Biochemist: What surface does the binder cover on this target, an MGMT family protein from Solirubrobacterales?

Structural biologist: An alanine-rich stretch of helix and the loops beside it, which the minibinder faces mainly with its strands. All structures and binding effects here are computed estimates that experiments would have to confirm.

Biochemist: The target sequence is: MAGSANDARIRAQVLDIVRRLQVGRLTTHQAIGDELDVPARYVAYILSREDDPAVPVHRVVREDGSVGGGRRAAALRGALQVEGVPLDDRGRVTDLATRFERPVLDAESRADPATPPERSPLPER

The binder starts as: MRRYAFTARSPELTARAALLRDDDGDYALALAVHRTADADGRPPDPIGFVELVAPTLEDLEREAERALRRLARRYGADDTTRVTWFALEER

The predicted pose of the binder on its target:
């Protein structure tokens, strides 16, 4: 991660959007990218690197209903199955349009409660 | 076709699980983790998620226990809190 203040802010905004998705609700990397004015692949990168188990990364899918790629794809499909999200034979969400939630950016007053998802900066300053 | 049952629990947490094989033949485990007190009769929203891939079931169980223990610490568990796993069984 480049470690710039802008990159840290974008990551925090992505995680805030994703943390607020409730069970059975989904969004897309493209929709988050459009809201934050960043490429969808950068959103996918942020989420692929996230190791905080409280962040429901499996609730963010591609526009065609497939999960983000990489090593965890099968586990992400399993997480959708555990939450009752129907998948087709190719592992794609079949009812994405009914589950879709538009990202919302007005979260600064509601974002990041006392348990921040940190990997790099130390919070004690 | 091989089937697996997997259970994971501690006094503070329980999990619903899916076990799959990925495209490379590794094992993939998804856990939706709940507080035990919140699971009375209907599924609450999960408090955390564990998504893991490993080459063996033994590695998968070890990594899942580590992740569950890390999550449990956020909810007041300390290093003395026991986390009990029930092993994966072929069915």
């Amino acid at each position: 991660m480049a470690g710039s203040a802008n990159d840290a802010r974008i990551r925090a905004q992505v995680l805030d959007i994703v943390r607020r998705l409730q069970v059975g609700r989904l969004t897309t990397h493209q929709a988050i990218g459009d809201e934050l004015d960043v490429p969808a692949r950068y959103v996918a990168y942020i989420l692929s690197r996230e190791d905080d188990p409280a962040v429901p990364v499996h609730r963010v899918v591609r526009e065609d209903g497939s999960v983000g790629g990489g090593r965890r794809a099968a586990a992400l499909r399993g997480a959708l199955q555990v939450e009752g999200v129907p998948l087709d034979d190719r592992g794609r969400v079949t009812d994405l349009a009914t589950r879709f939630e538009r990202p919302v950016l007005d979260a600064e007053s509601r974002a990041d409660p006392a348990t921040p998802p940190e990997r790099s900066p130390l919070p004690e300053r | 076709m091989r089937r697996y049952a997997f259970t994971a629990r501690s006094p503070e947490l329980t999990a619903r699980a899916a076990l799959l094989r990925d495209d490379d033949g590794d094992y993939a485990l998804a856990l939706a983790v709940h507080r035990t007190a919140d699971a009375d009769g209907r599924p609450p929203d999960p408090i955390g998620f564990v998504e893991l891939v490993a080459p063996t079931l033994e590695d998968l169980e070890r990594e899942a226990e580590r992740a569950l223990r890390r999550l449990a610490r956020r909810y007041g568990a300390d290093d003395t809190t026991r986390v009990t796993w029930f092993a994966l069984e072929e069915r």

Trial 1 changes the binder's D to F at position 22 and R to H at position 74. What happens?

Structural biologist: D22 grazes target A74, while R74, on the binder's helix, forms a salt bridge with target D52. Computed binding goes down, with no reliable pose. Histidine, shorter and mostly neutral, probably cannot keep the bridge, though either mutation could be responsible.

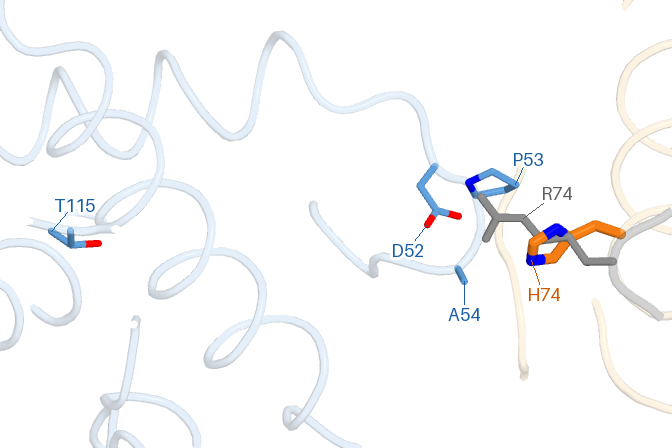
R to H at position 74 near target D52 and P53, with old side chains gray, new ones orange and target residues blue. Here and below, any dashes link polar atoms that lie close in one sampled model; the description keeps to bonds found in a majority of the models.

Biochemist: And L to Q at position 71?

Structural biologist: This helix leucine lightly touches target P53. Predicted affinity is lower, and the placement uncertain. A polar amide may suit the proline ring poorly.

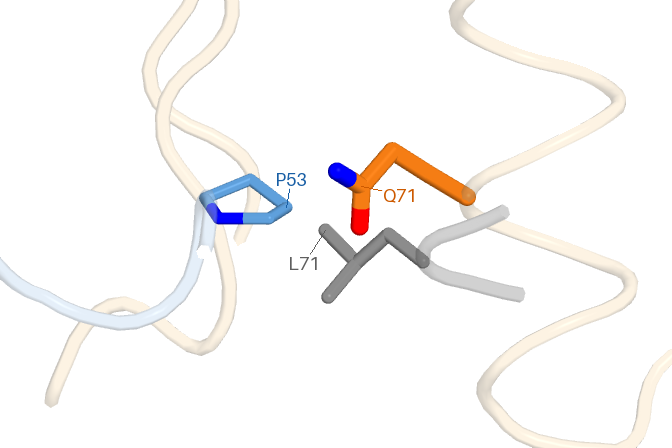
L to Q at position 71, beside target P53.

Biochemist: What about E to D at position 51?

Structural biologist: E51, on strand 4, rests against target A75. Computed binding goes down, leaving no dependable pose. Aspartate perhaps offers that alanine too little hydrocarbon and brings the charge too near the backbone.

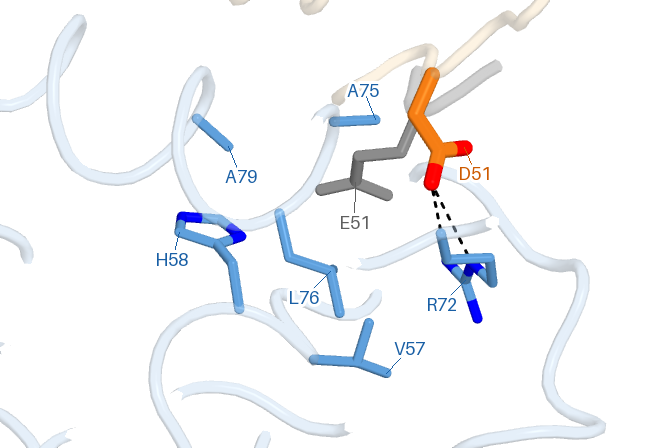
E to D at position 51, with target H58, A75 and A79.

Biochemist: Trial 4 is L to V at position 20.

Structural biologist: From strand 2, L20 brushes A74, G78 and Q81 on the target helix. The variant has lower predicted affinity and no clear docking. Leucine's particular shape may matter despite the light contact.

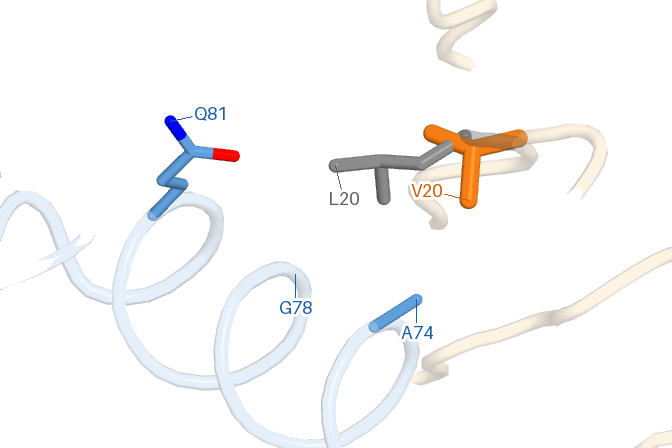
L to V at position 20, facing target A74, G78 and Q81.

Biochemist: Suppose it is L to Q at position 20, with D to N at position 23?

Structural biologist: L20 has those same contacts, and the loop residue D23 has no steady ones. Computed binding again goes down, without a trustworthy pose. Losing leucine is the likelier cause, given the valine result.

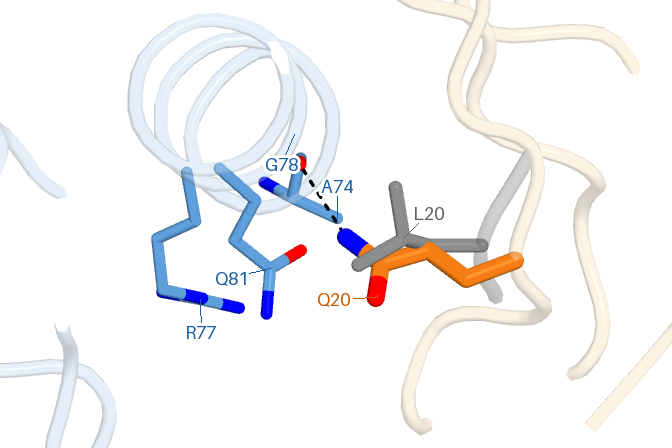
L to Q at position 20, near target A74, G78 and Q81.

Biochemist: How does M to V at position 1 fare?

Structural biologist: M1 makes no lasting contact with the target. Predicted affinity is higher, so this becomes the parent. The valine makes none either, and although binder E51 now meets target A79, the contacts offer no direct explanation.

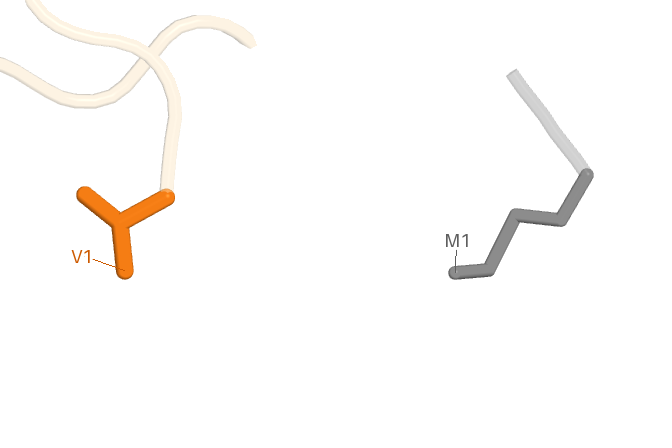
M to V at position 1, the old binder overlaid on the new pose, with no target residue near enough to draw.

Biochemist: Trial 7 combines I to T at position 47, F to Y at position 49 and L to F at position 52.

Structural biologist: All lie on strand 4. I47 skims target A54, and L52 target A75. F49 makes a backbone-to-backbone hydrogen bond with target P53 and lies against the following loop, including H58. Computed binding goes down sharply, and no pose is convincing. The larger side chains may crowd this strand, but no single mutation can be blamed.

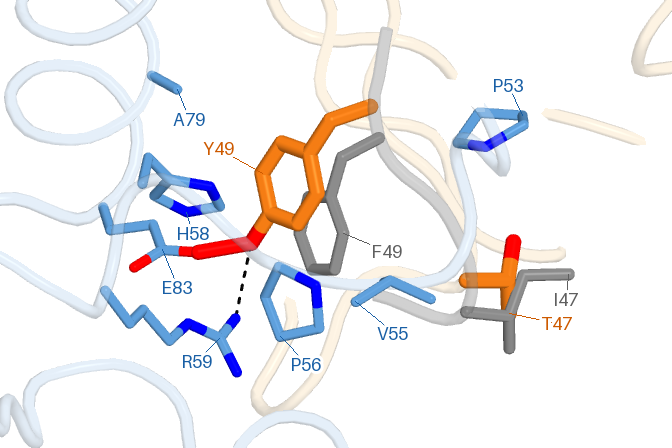
F to Y at position 49 and I to T at position 47, with target P53, P56 and H58.

Biochemist: What of R to M at position 16, D to F at position 45 and A to Y at position 54?

Structural biologist: R16 leans on target V82, D45 grazes target Q22 and V23, and binder A54 has no steady partner. Predicted affinity is much lower, with the docking unresolved. Replacing two charged residues with greasy ones may suit these partly polar surroundings badly.

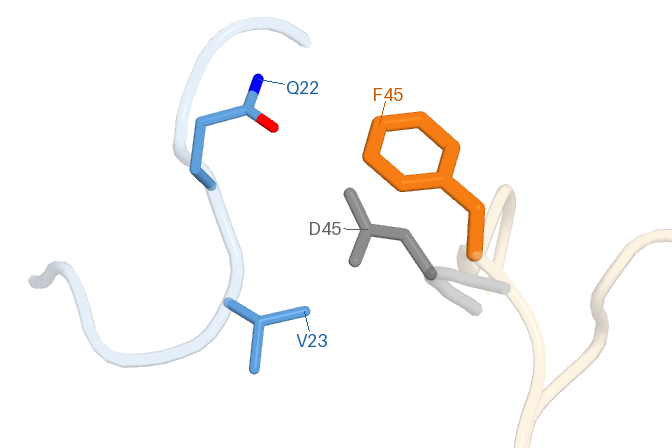
D to F at position 45 near target Q22 and V23, the variant overlaid on the parent's pose.

Biochemist: Trial 9 has P to N at position 43 and D to E at position 45.

Structural biologist: In this binder loop, P43 has no steady contact and D45 only just reaches target Q22 and V23. Computed binding goes up, and both mutations carry forward. E45 lies against target Q22, hydrogen-bonds to the V23 backbone and forms a salt bridge with R59. Binder E51 also trades target A75 for H58. Glutamate's extra reach is the likely reason, although N43, still without a partner, could reshape the loop.

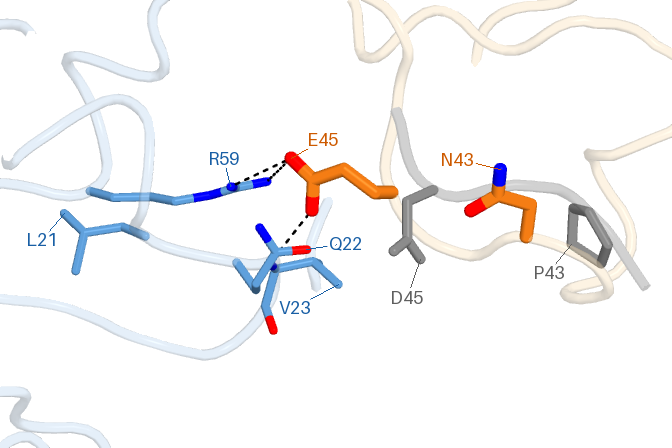
D to E at position 45 and P to N at position 43, with target Q22, V23 and R59.

Biochemist: Next come A to L at position 28 and E to R at position 51.

Structural biologist: A28, on strand 3, sits against target A74 and A75. E51 now touches target A79 and hydrogen-bonds to H58. Predicted affinity is far lower, and no pose stands out. Leucine may be too bulky, or arginine repelled by the target's nearby arginines.

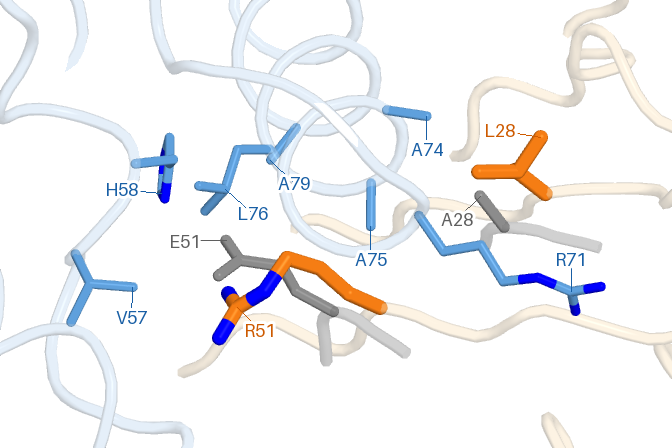
E to R at position 51 and A to L at position 28, with target H58, R71, A74 and A75.

Biochemist: And L to M at position 20, A to F at position 28 and P to A at position 46?

Structural biologist: L20 and A28 face the target helix, while P46 brushes target R59 and E83. Computed binding goes down steeply, with no credible placement. A ring at 28 could hold the helix away, though the other mutations may contribute.

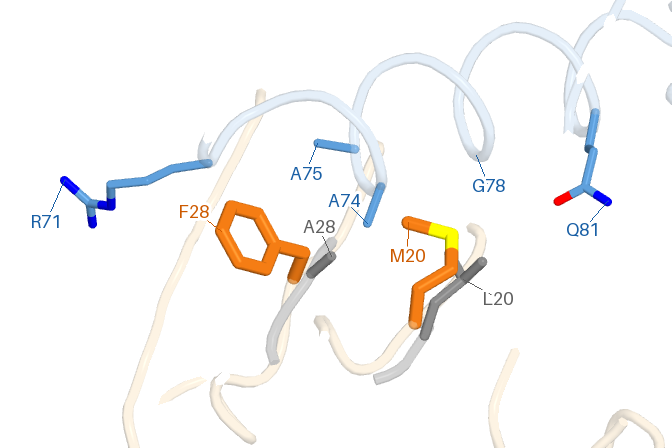
A to F at position 28 and L to M at position 20, against target A74, A75 and G78.

Biochemist: Trial 12 makes D to E at position 23 and E to G at position 89.

Structural biologist: Neither residue steadily touches the target. Predicted affinity is about the same, so the parent stays. The replacements make no lasting contact either. Binder V53 gains target R71 while E51 loses its packing on target H58, shifts that may cancel.

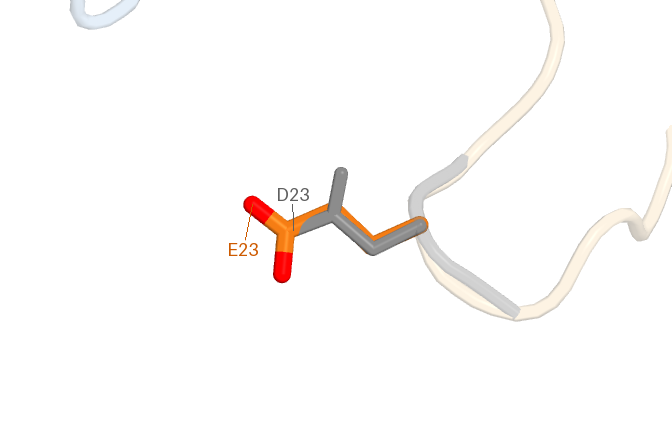
D to E at position 23, the old binder overlaid on the new pose, with no target residue in drawing range.

Biochemist: What does A to P at position 17 do?

Structural biologist: A17, on strand 2, has a glancing contact with target V82. Computed binding goes down. That contact disappears, and proline, lacking a backbone NH, probably distorts the strand.

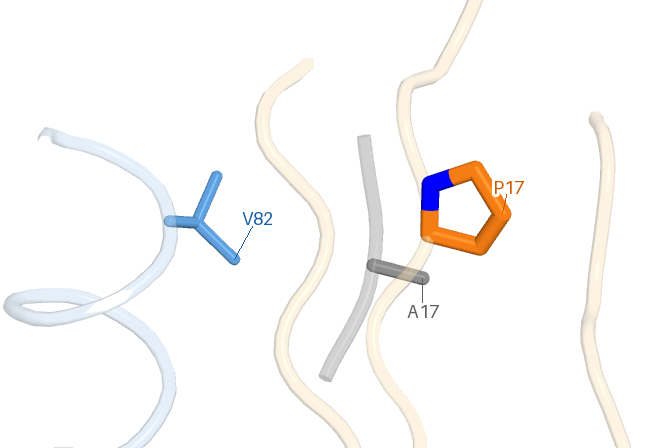
A to P at position 17, near target V82.

Biochemist: How about D to R at position 22 with L to M at position 52?

Structural biologist: D22 lightly meets target R71 and A74, and L52 target A75. Much lower predicted affinity follows, with no settled pose. Reversing the charge beside R71 may cause repulsion, but the methionine's share is unknown.

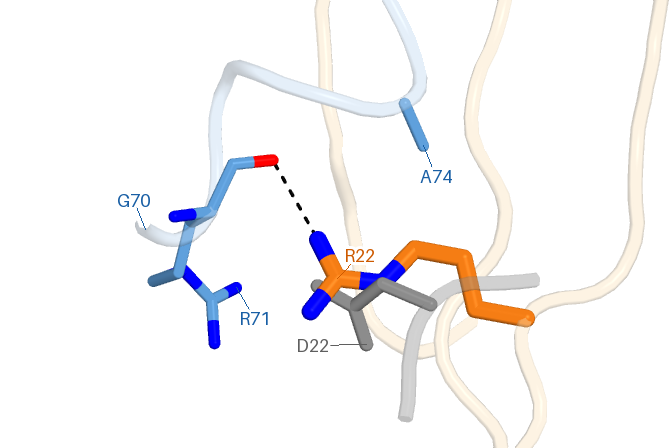
D to R at position 22, beside target R71 and A74.

Biochemist: Trial 15 pairs I to L at position 47 with F to R at position 86.

Structural biologist: I47 skims target A54, and F86 on strand 5 has no regular partner. Computed binding is essentially unchanged, and neither mutation is kept. R86 finds no partner, while L47 meets target L122, apparently exchanging one minor contact for another.

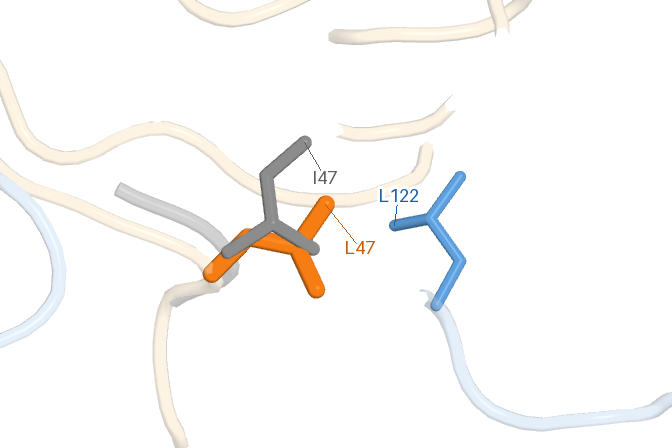
I to L at position 47 with target L122, the old binder overlaid on the new pose.

Biochemist: Then R to K at position 16, D to S at position 22 and E to F at position 45?

Structural biologist: R16 rests on target V82, D22 grazes target R71 and A74, and E45 engages target Q22, V23 and R59. Predicted affinity is far lower, and the docking doubtful. Phenylalanine can make neither the salt bridge nor the side-chain hydrogen bond, which plausibly explains part of the loss.

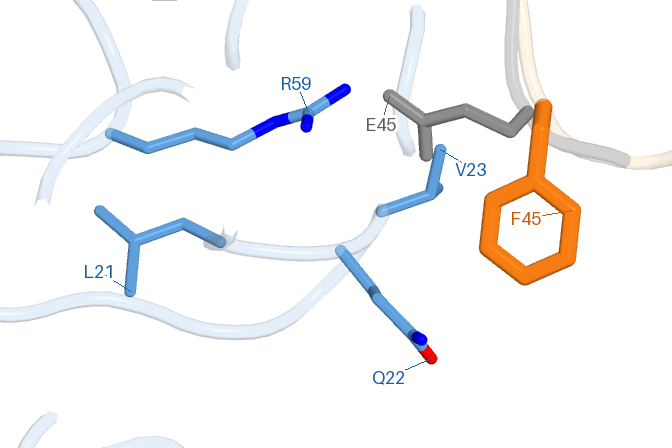
E to F at position 45, with target Q22, V23 and R59.

Biochemist: Trial 17 brings D to E at position 26, A to G at position 30 and R to Y at position 74.

Structural biologist: D26 has no stable contact, A30 fits against target G78 and A79, and R74 pairs with target D52. Computed binding goes down heavily, without a reliable pose. Glycine removes a methyl group and may loosen strand 3, while tyrosine lacks the charge for the bridge. Either could matter.

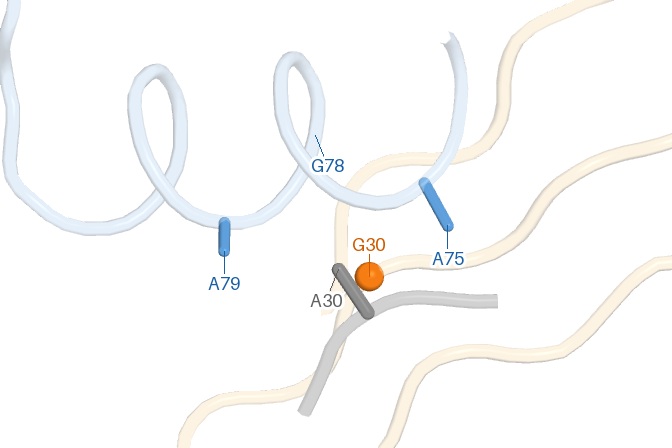
A to G at position 30, facing target A75, G78 and A79.

Biochemist: And T to M at position 14, F to V at position 49 and E to L at position 51?

Structural biologist: T14 has no steady contact. F49 spreads over the target loop from P53 to R59, and E51 touches target H58 and A79. Predicted affinity is higher, and all three are kept. M14 finds no partner. V49 retains the backbone bond to target P53 and contact with H58, while L51 nestles against target R72, A75 and L76. Binder V50 and V53 gain target P53 and R71, respectively. A smaller residue beside a nonpolar one may let strand 4 settle closer, though their effects cannot be separated.

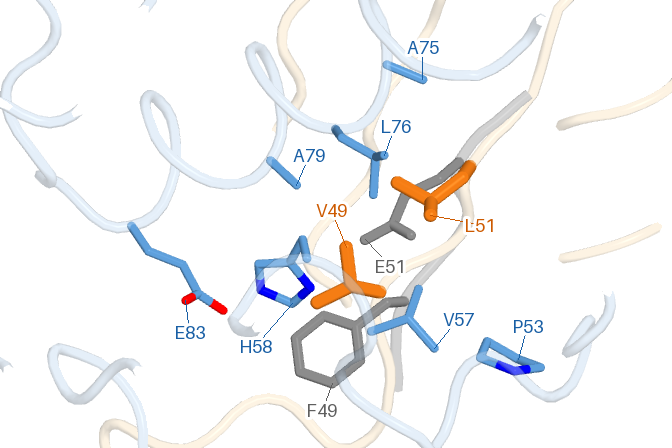
F to V at position 49 and E to L at position 51, with target P53, H58, A75 and L76.

Biochemist: Which design comes out best overall?

Structural biologist: That one, carrying the mutations of trials 6, 9 and 18. Its predicted affinity is far higher than the starting design's, and its interface is modelled with confidence. Its sequence is: VRRYAFTARSPELMARAALLRDDDGDYALALAVHRTADADGRNPEPIGVVLLVAPTLEDLEREAERALRRLARRYGADDTTRVTWFALEER

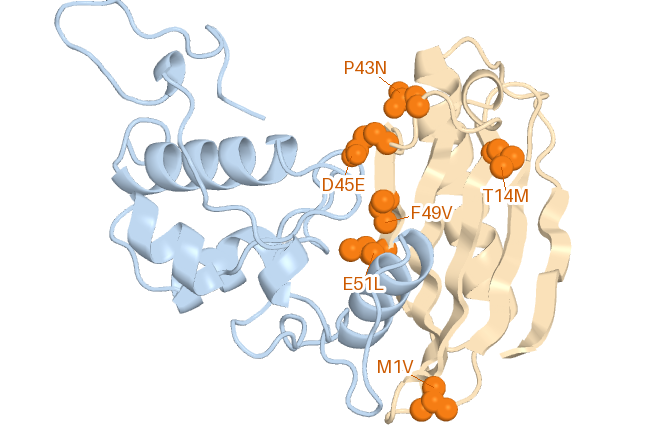
The final complex, target pale blue and binder pale orange, with side chains that differ from the start as orange spheres.

Biochemist: So what does this target want from a binder?

Structural biologist: The predictions favor small side chains against its helix, with alanines at binder positions 18, 28 and 30 covering target A74, A75, G78 and A79, and leucine at 20 alongside. They favor a nonpolar strand 4, where V49 bonds through its backbone to target P53, L51 meets target A75 and L76, and V53 meets target R71 and R72. Binder V50 and L71 also cover that proline. Around this core, they favor glutamate at 45 for target V23 and R59, and arginine at 16, which hydrogen-bonds to the backbone of target V82.

They disfavor proline at 17, valine at 20, aspartate at 51 and glutamine at 71. Less certainly, since these mutations come in combinations, they argue against bulk at 28, glycine at 30, phenylalanine at 45, arginine at 22 or 51, and losing the arginine at 74.